Interviewer: We start with an antibody Fv against a WYL domain-containing protein from the Bacteroidota/Chlorobiota group.

The target sequence: MKSDILTKAIRNRNRIRFYYSTRQMVIDPYLISIDPDGRKTIYGKINNSDVVERFEFKKIYNIKVLDNENFAPRFLNAARFS

The starting design: VH: QVQLVQSGAEVKKPGSSVKVSCKASGYTITSDFMHWVRQAPGQGLEWIGYINPKRGKAEYNQNFKDKATITADESTNTAYMELSSLRSEDTAFYFCAREFHALNYWGQGTTVTVSS VL: DIQLTQSPSSLSASVGDRVTMSCKSSQSLDSEEHGTELVAWYQQKPGKAPKLLIYWADLLESGVPSRFSGSGSGTDFTLTISSLQPEDIATYYCHQSQGLPTFGGGTKLEIK

Modelled complex:
């Protein structure tokens, strides 16, 4: 599992699908950071929720970037991404 | 529901110290960083420092390294900030704030007044 | 240390106006490690604690009116109120946590 894949998905506003424990998750990923335990974490939103959730990087497996499913873009200059 | 309740207003003489508490409810303080922010009367917000309550490690604004000591007590779910060697310019509002994705919950503030 | 410069320091506008205010960082806040700029905007009314409006440069906090929006990248960030309401009278602070946290100096918003 590569953090480069996640960083690219965040920058491109791609949704991701992955397994977390026994559950399949689809999230809009926004941020990679470190929690108070020193663990790498991903912050994102589940299923169009406006509530931010946090996921441990090491518990994520089988990440798939959903290239044709973009979540709402930031109000950023489009030239930044073209 | 997350709530941060701070200790009451303090009036102190120059040279003394004060310890402000910030009691959390609705979550366990070791799950997130806790920040302290100062606001002198009529002035802007100034970041003092934060603590990683899980590890008991604090980081400080350079201007406060010899002034503030930030601690946490998991057993009482409470964070603390102690200000030492108080001077009149330490008169301010002092806020605690929980960081999750940003400083999304704030205490009500504690007024510290330093006067002779 | 990363310095945030807000402009203008004060601003006067009429109800219904589109209001913008600026926050400029002394260093780029773009981050390959995090994937987003760690910039937030806070509203503070007299005698009250600050309230989070915008996080990660352009995301609206839950429960905040949609007339508030954030934009910008790198060193230049903007808070916009699309149609000013009387209850929006406050001081607004930008904040970064890319490095050691710092606040901007604030923009005081008043009604004409």
């Amino acid at each position: 599992m590569k953090s480069d894949i996640l960083t690219k998905a965040i920058r491109n506003r791609n949704r991701i699908r992955f397994y977390y424990s026994t559950r399949q998750m689809v999230i809009d990923p926004y941020l990679i950071s470190i929690d108070p335990d020193g663990r790498k974490t991903i912050y994102g939103k589940i299923n169009n929720s406006d509530v931010v959730e946090r996921f441990e990087f090491k518990k994520i497996y089988n990440i798939k970037v959903l290239d044709n499913e973009n979540f709402a873009p930031r109000f950023l200059n489009a030239a930044r991404f073209s | 529901q997350v709530q941060l309740v701070q200790s009451g207003a303090e009036v102190k003489k120059p040279g003394s110290s004060v310890k402000v508490s910030c009691k959390a409810s609705g979550y366990t303080i070791t799950s997130d960083f806790m920040h302290w922010v100062r606001q002198a009367p009529g002035q802007g917000l100034e970041w003092i420092g934060y603590i990683n309550p899980k590890r008991g490690k604090a980081e400080y604004n350079q201007n406060f390294k010899d002034k503030a000591t930030i601690t946490a007590d998991e057993s009482t779910n409470t964070a603390y900030m102690e200000l030492s060697s108080l001077r009149s310019e330490d008169t301010a509002f002092y806020f605690c704030a929980r960081e999750f994705h940003a400083l999304n919950y704030w205490g009500q503030g504690t007024t510290v007044t330093v006067s002779s | 240390d990363i310095q945030l410069t807000q402009s203008p320091s004060s601003l006067s506008a009429s109800v219904g106006d589109r209001v913008t205010m600026s926050c400029k960082s002394s260093q780029s806040l773009d981050s390959e490690e995090h994937g987003t700029e760690l910039v937030a905007w806070y509203q503070q009314k007299p005698g009250k604690a600050p309230k989070l409006l915008i996080y990660w440069a352009d995301l609206l906090e839950s429960g905040v009116p949609s007339r508030f929006s954030g934009s910008g990248s790198g060193t230049d960030f903007t808070l916009t109120i699309s149609s000013l309401q009387p209850e929006d009278i406050a001081t607004y602070y930008c904040h970064q946590s890319q490095g050691l946290p710092t606040f901007g100096g604030g923009t005081k918003l008043e009604i004409k």

How does it sit?

Designer: I number each chain sequentially, with H: and L: marking the binder's heavy and light chains. The heavy loops meet target P36, D37, Y43, V52 and R54. The light chain covers target Y30 and L31, with polar links to K45, D50, R74 and R80. The structures are models, so every effect on binding is a prediction, not a measurement.

Interviewer: What does H:D32M do, in CDR-H1?

Designer: H:D32 forms a salt bridge with target R54. With methionine, predicted affinity is higher, and this variant becomes the current lead. H:M32 only grazes target P36 and R54, but H:F33 now packs against D35 and H:K54 against P36. Closer packing nearby may outweigh the lost charge pair.

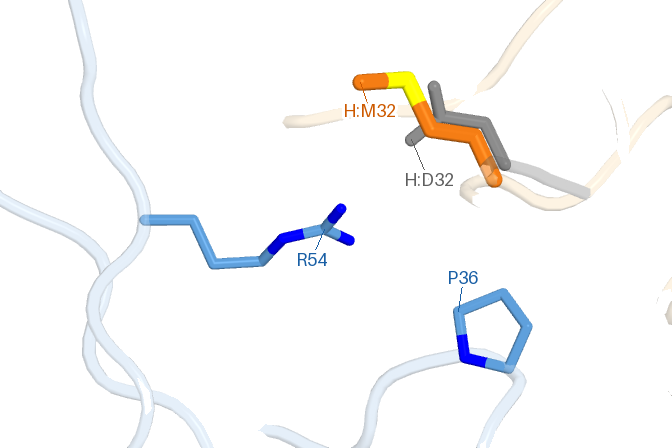
H:D32M beside target P36 and R54, with the old side chain gray, the new one orange and the target blue. In every panel, a dashed line is a polar contact in that particular model; some don't hold up in repeat predictions, and the text doesn't count them.

Interviewer: And L:L59N with L:S62R, in CDR-L2?

Designer: L:L59 rests on target Y30, while L:S62 by now only brushes D50 and V51. Predicted affinity increases, so both carry forward. L:N59 keeps the packing and hydrogen-bonds to target Y30 and K45. L:R62 lies against D50 and V51, forming a salt bridge with D50, and L:D58 gains one with R74. Better polar pairing probably helps, though neither substitution can be credited separately.

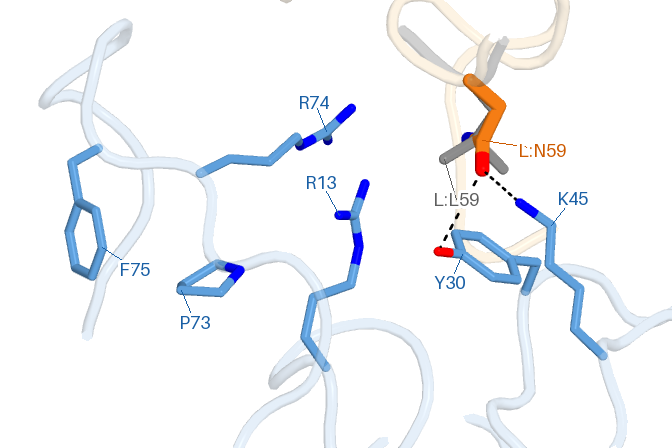
L:L59N among target R13, Y30, K45, R74 and their neighbors.

Interviewer: What about L:E32D, in CDR-L1?

Designer: L:E32 makes glancing contact with target T7 and R11. Predicted affinity is far lower, and no reliable pose emerges. Aspartate keeps the charge with less reach, but such faint contacts hardly explain so large a loss.

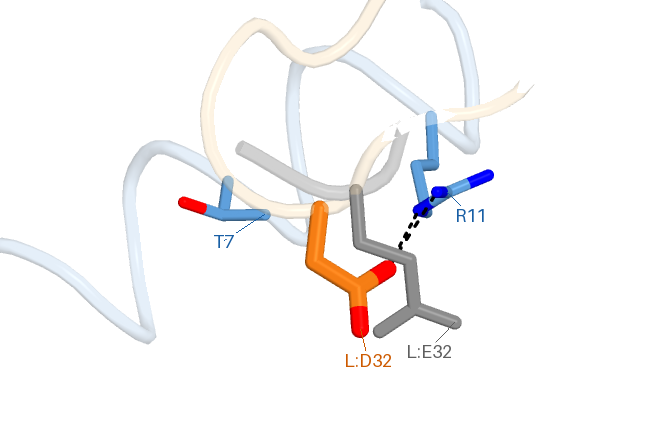
L:E32D near target T7 and R11.

Interviewer: How does L:L38F fare?

Designer: L:L38, in CDR-L1, packs against target L31. Predicted affinity decreases sharply, leaving the placement uncertain. A rigid aromatic ring may not fit where the two leucines meet.

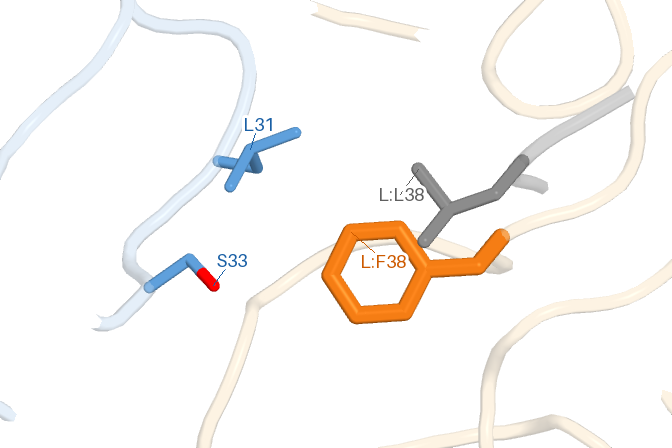
L:L38F near target L31 and S33.

Interviewer: Suppose we combine H:H101L and L:A57E?

Designer: H:H101, in CDR-H3, leans on target V52, and L:A57, in CDR-L2, skims R74. Together they give much lower predicted affinity, with no dependable pose. Leucine beside valine and glutamate near arginine both sound compatible, and I cannot tell which causes the loss.

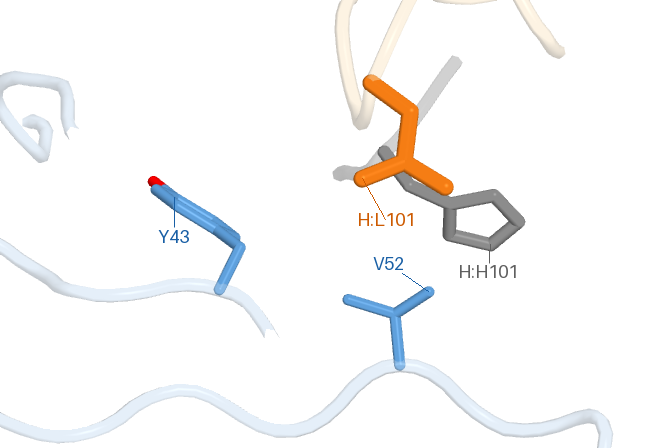
H:H101L near target Y43 and V52.

Interviewer: And H:S31N with H:F100I?

Designer: The H:S31 backbone hydrogen-bonds to target R54, while H:F100 spreads across Y43, V52, E53 and R54. Predicted affinity decreases greatly, and the complex cannot be placed with confidence. Isoleucine may cover that patch less well than a flat ring, though the asparagine could also contribute.

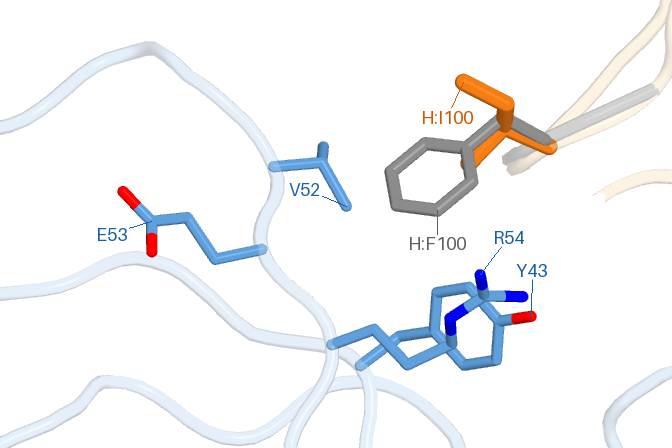
H:F100I overlaid on the earlier pose, with target Y43, V52, E53 and R54.

Interviewer: What happens with L:N59F?

Designer: L:N59 packs against target Y30 and hydrogen-bonds to it and K45. Predicted affinity is much lower, without a trustworthy pose. Phenylalanine cannot make those bonds, but the original leucine also lacks them and still docks, so bulk may matter too.

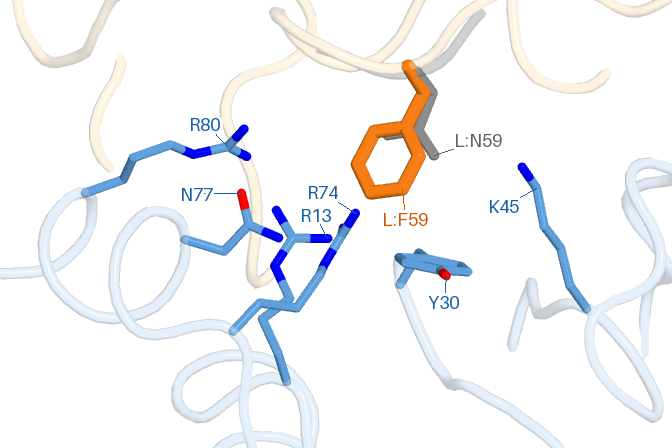
L:N59F among target R13, Y30, K45, R74 and their neighbors.

Interviewer: How about H:R55P with L:Y55F?

Designer: H:R55, in CDR-H2, hydrogen-bonds to the backbone of target D37. The framework residue L:Y55 hydrogen-bonds to K45 and packs against K45 and V52. Predicted affinity decreases steeply, and the pose is unresolved. Each substitution removes a hydrogen-bonding group, and proline may also distort its loop, so either could be responsible.

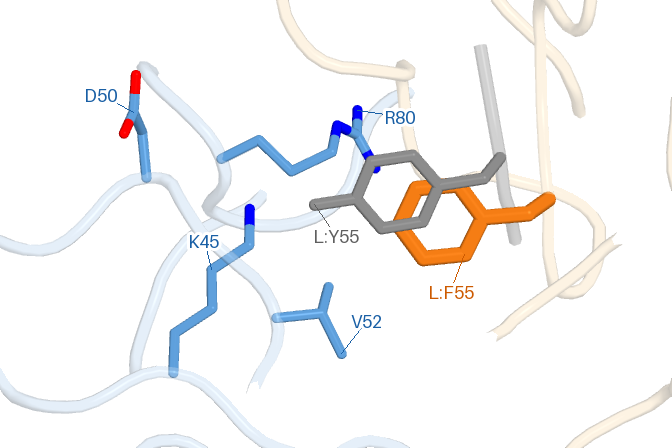
L:Y55F near target K45, D50, V52 and R80.

Interviewer: And H:F33M together with L:H34N?

Designer: H:F33 lies against target D35 and P36. L:H34 contacts L31 and shares a backbone hydrogen bond with I32. Predicted affinity is about the same, so the current lead stays. H:M33 just grazes P36, and L:N34 keeps the L31 packing without the I32 bond. L:D58 also loses its salt bridge to R74. These contacts may be dispensable, or the substitutions may offset each other.

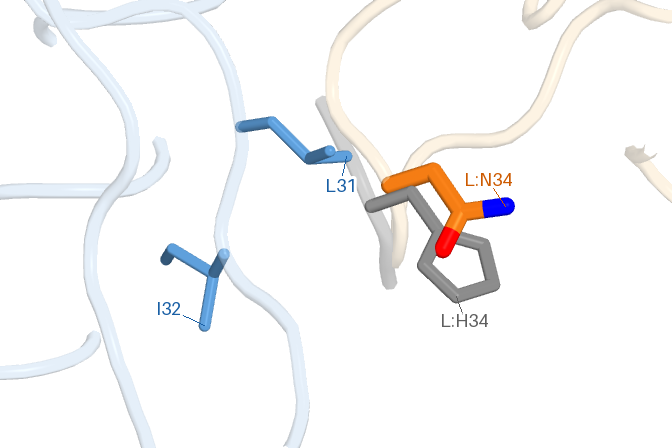
L:H34N beside target L31 and I32.

Interviewer: What does H:H101R do on its own?

Designer: It replaces the histidine resting on target V52. The result is far lower predicted affinity and no convincing pose. The leucine-containing variant also loses its pose, so this spot may prefer histidine's compact ring, although only arginine is assessed alone.

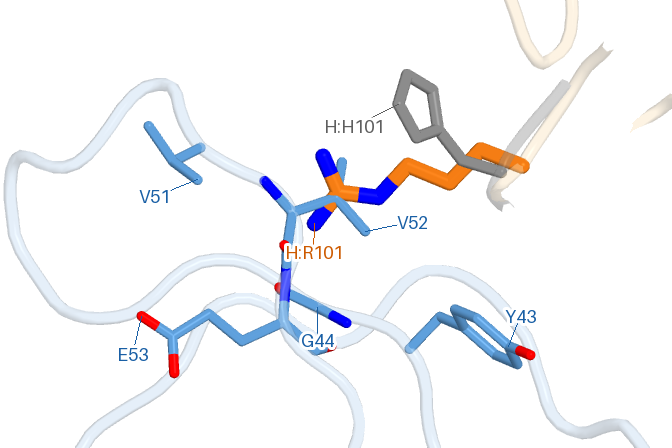
H:H101R overlaid on the earlier pose, near target Y43, V52 and their neighbors.

Interviewer: And L:Y55I?

Designer: This removes the tyrosine that bonds to target K45 and packs against K45 and V52. Predicted affinity decreases by a wide margin. L:I55 hardly reaches V52 and loses K45, although L:H34 gains a hydrogen bond to the target I32 backbone. Tyrosine's reach and hydroxyl probably both count, consistent with the phenylalanine-containing variant.

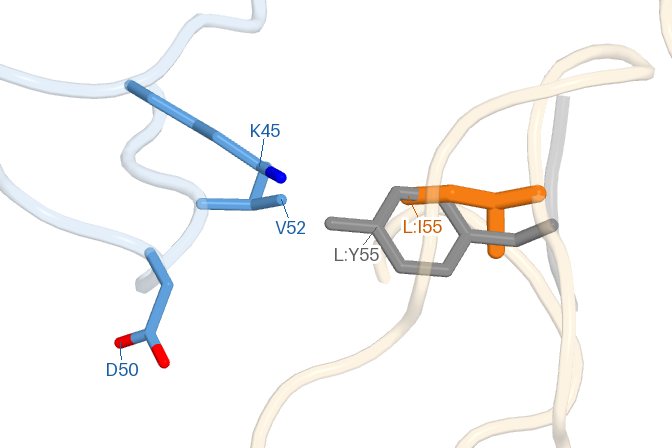
L:Y55I near target K45, D50 and V52.

Interviewer: What comes of L:G35R, in CDR-L1?

Designer: L:G35 sits in faint contact with target I10, R11 and Y30. Predicted affinity is lower with arginine. L:R35 packs against target R11 and makes a backbone hydrogen bond to R74, and L:T36 gains packing with Y30, but L:Y55 loses its bond to K45. A long cation among target arginines may unsettle the interface.

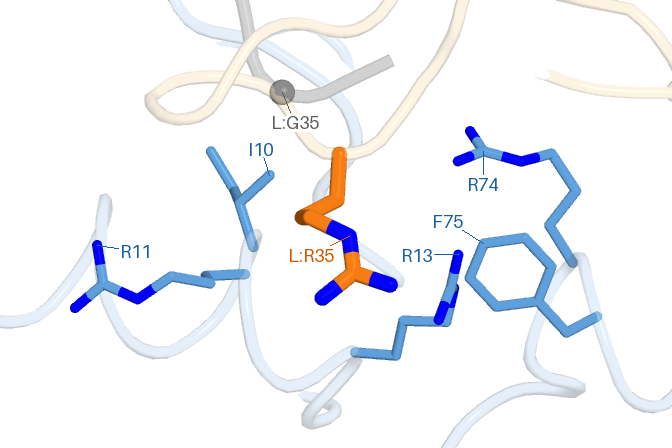
L:G35R near target I10, R11, R13 and R74, with the old binder overlaid on the new pose.

Interviewer: And L:G35P?

Designer: It replaces the same lightly touching glycine. Predicted affinity increases, making this the current lead. L:P35 nestles against target T7, I10 and R11, though L:W56 loses its packing with L31. A compact, uncharged ring seems to suit this helix surface, and may also stiffen the loop.

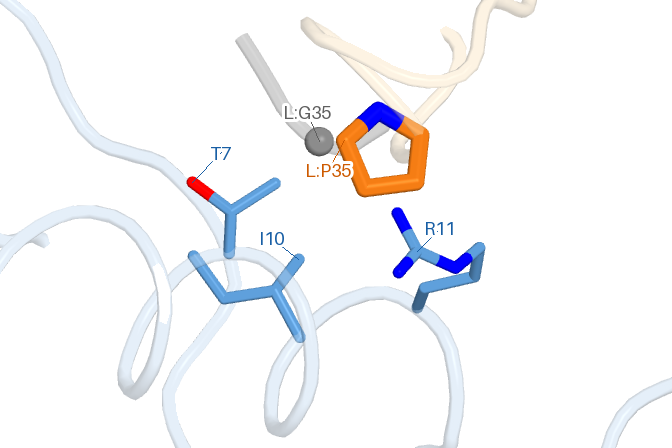
L:G35P beside target T7, I10 and R11.

Interviewer: What about L:L38A?

Designer: That trims the leucine contacting target L31. Predicted affinity is far lower, and no pose is secure. Since phenylalanine also does poorly, the site appears to need a hydrophobic side chain of about leucine's size and shape.

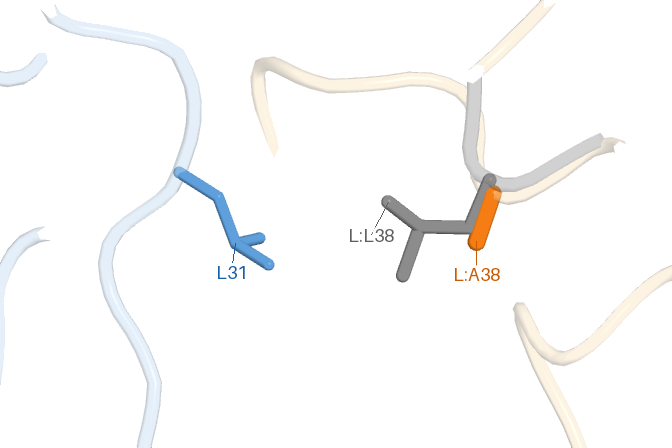
L:L38A overlaid on the earlier pose, beside target L31.

Interviewer: And H:E99R with L:D30N?

Designer: Neither H:E99, in CDR-H3, nor L:D30, in CDR-L1, contacts the target consistently in the current lead, although L:D30 pairs with target R80 in the starting design. Predicted affinity is higher, and both are kept. The new residues also lack steady contacts, so the interface does not explain the gain. Changes in loop shape or overall charge are possibilities.

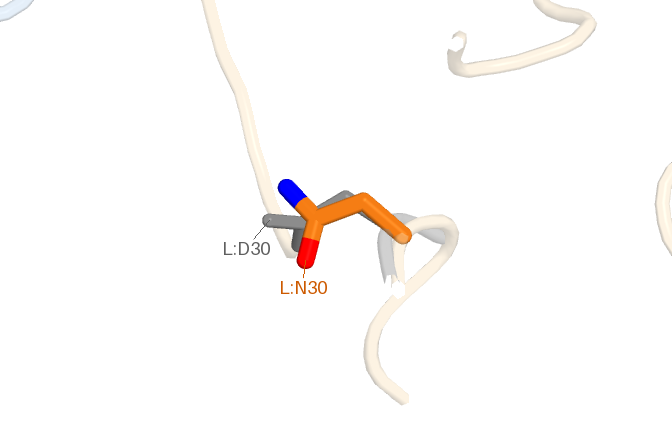
L:D30N, with no target residue close enough to be drawn.

Interviewer: Which design comes out best overall?

Designer: The one carrying H:D32M, H:E99R, L:D30N, L:G35P, L:L59N and L:S62R. Its predicted affinity is far higher than the starting design's, and its interface is modeled with confidence.

Its sequence is: VH: QVQLVQSGAEVKKPGSSVKVSCKASGYTITSMFMHWVRQAPGQGLEWIGYINPKRGKAEYNQNFKDKATITADESTNTAYMELSSLRSEDTAFYFCARRFHALNYWGQGTTVTVSS VL: DIQLTQSPSSLSASVGDRVTMSCKSSQSLNSEEHPTELVAWYQQKPGKAPKLLIYWADNLERGVPSRFSGSGSGTDFTLTISSLQPEDIATYYCHQSQGLPTFGGGTKLEIK

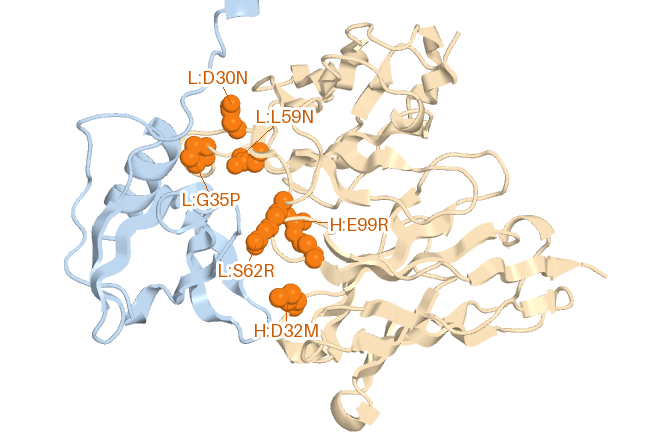
The final complex, with the target pale blue, the binder pale orange and the side chains that differ from the start as orange spheres.

Interviewer: So what does this target want from a binder?

Designer: The predictions favor closely fitted packing: leucine at L:38 against target L31, proline at L:35 against T7, I10 and R11, and tyrosine at L:55 reaching both K45 and V52. They favor keeping the rings of H:F100 and H:H101 around target V52, though the evidence for H:F100 comes from a paired substitution. L:W56 adds aromatic cover over Y30, Y43 and V52.

Around that packing, they favor matched polar groups. L:N59 bonds to target Y30 and K45, L:R62 pairs with D50, and H:N52 and H:R55 hold the backbone at P36 and D37. The acidic L:E32, L:E37 and L:D58 meet target R11, R74 and R13, respectively. Yet a salt bridge is not always worth keeping, since methionine is preferred to aspartate at H:32.

They argue against shortening L:E32, resizing L:L38, replacing L:Y55, putting phenylalanine at L:59, or placing arginine at L:35 or H:101.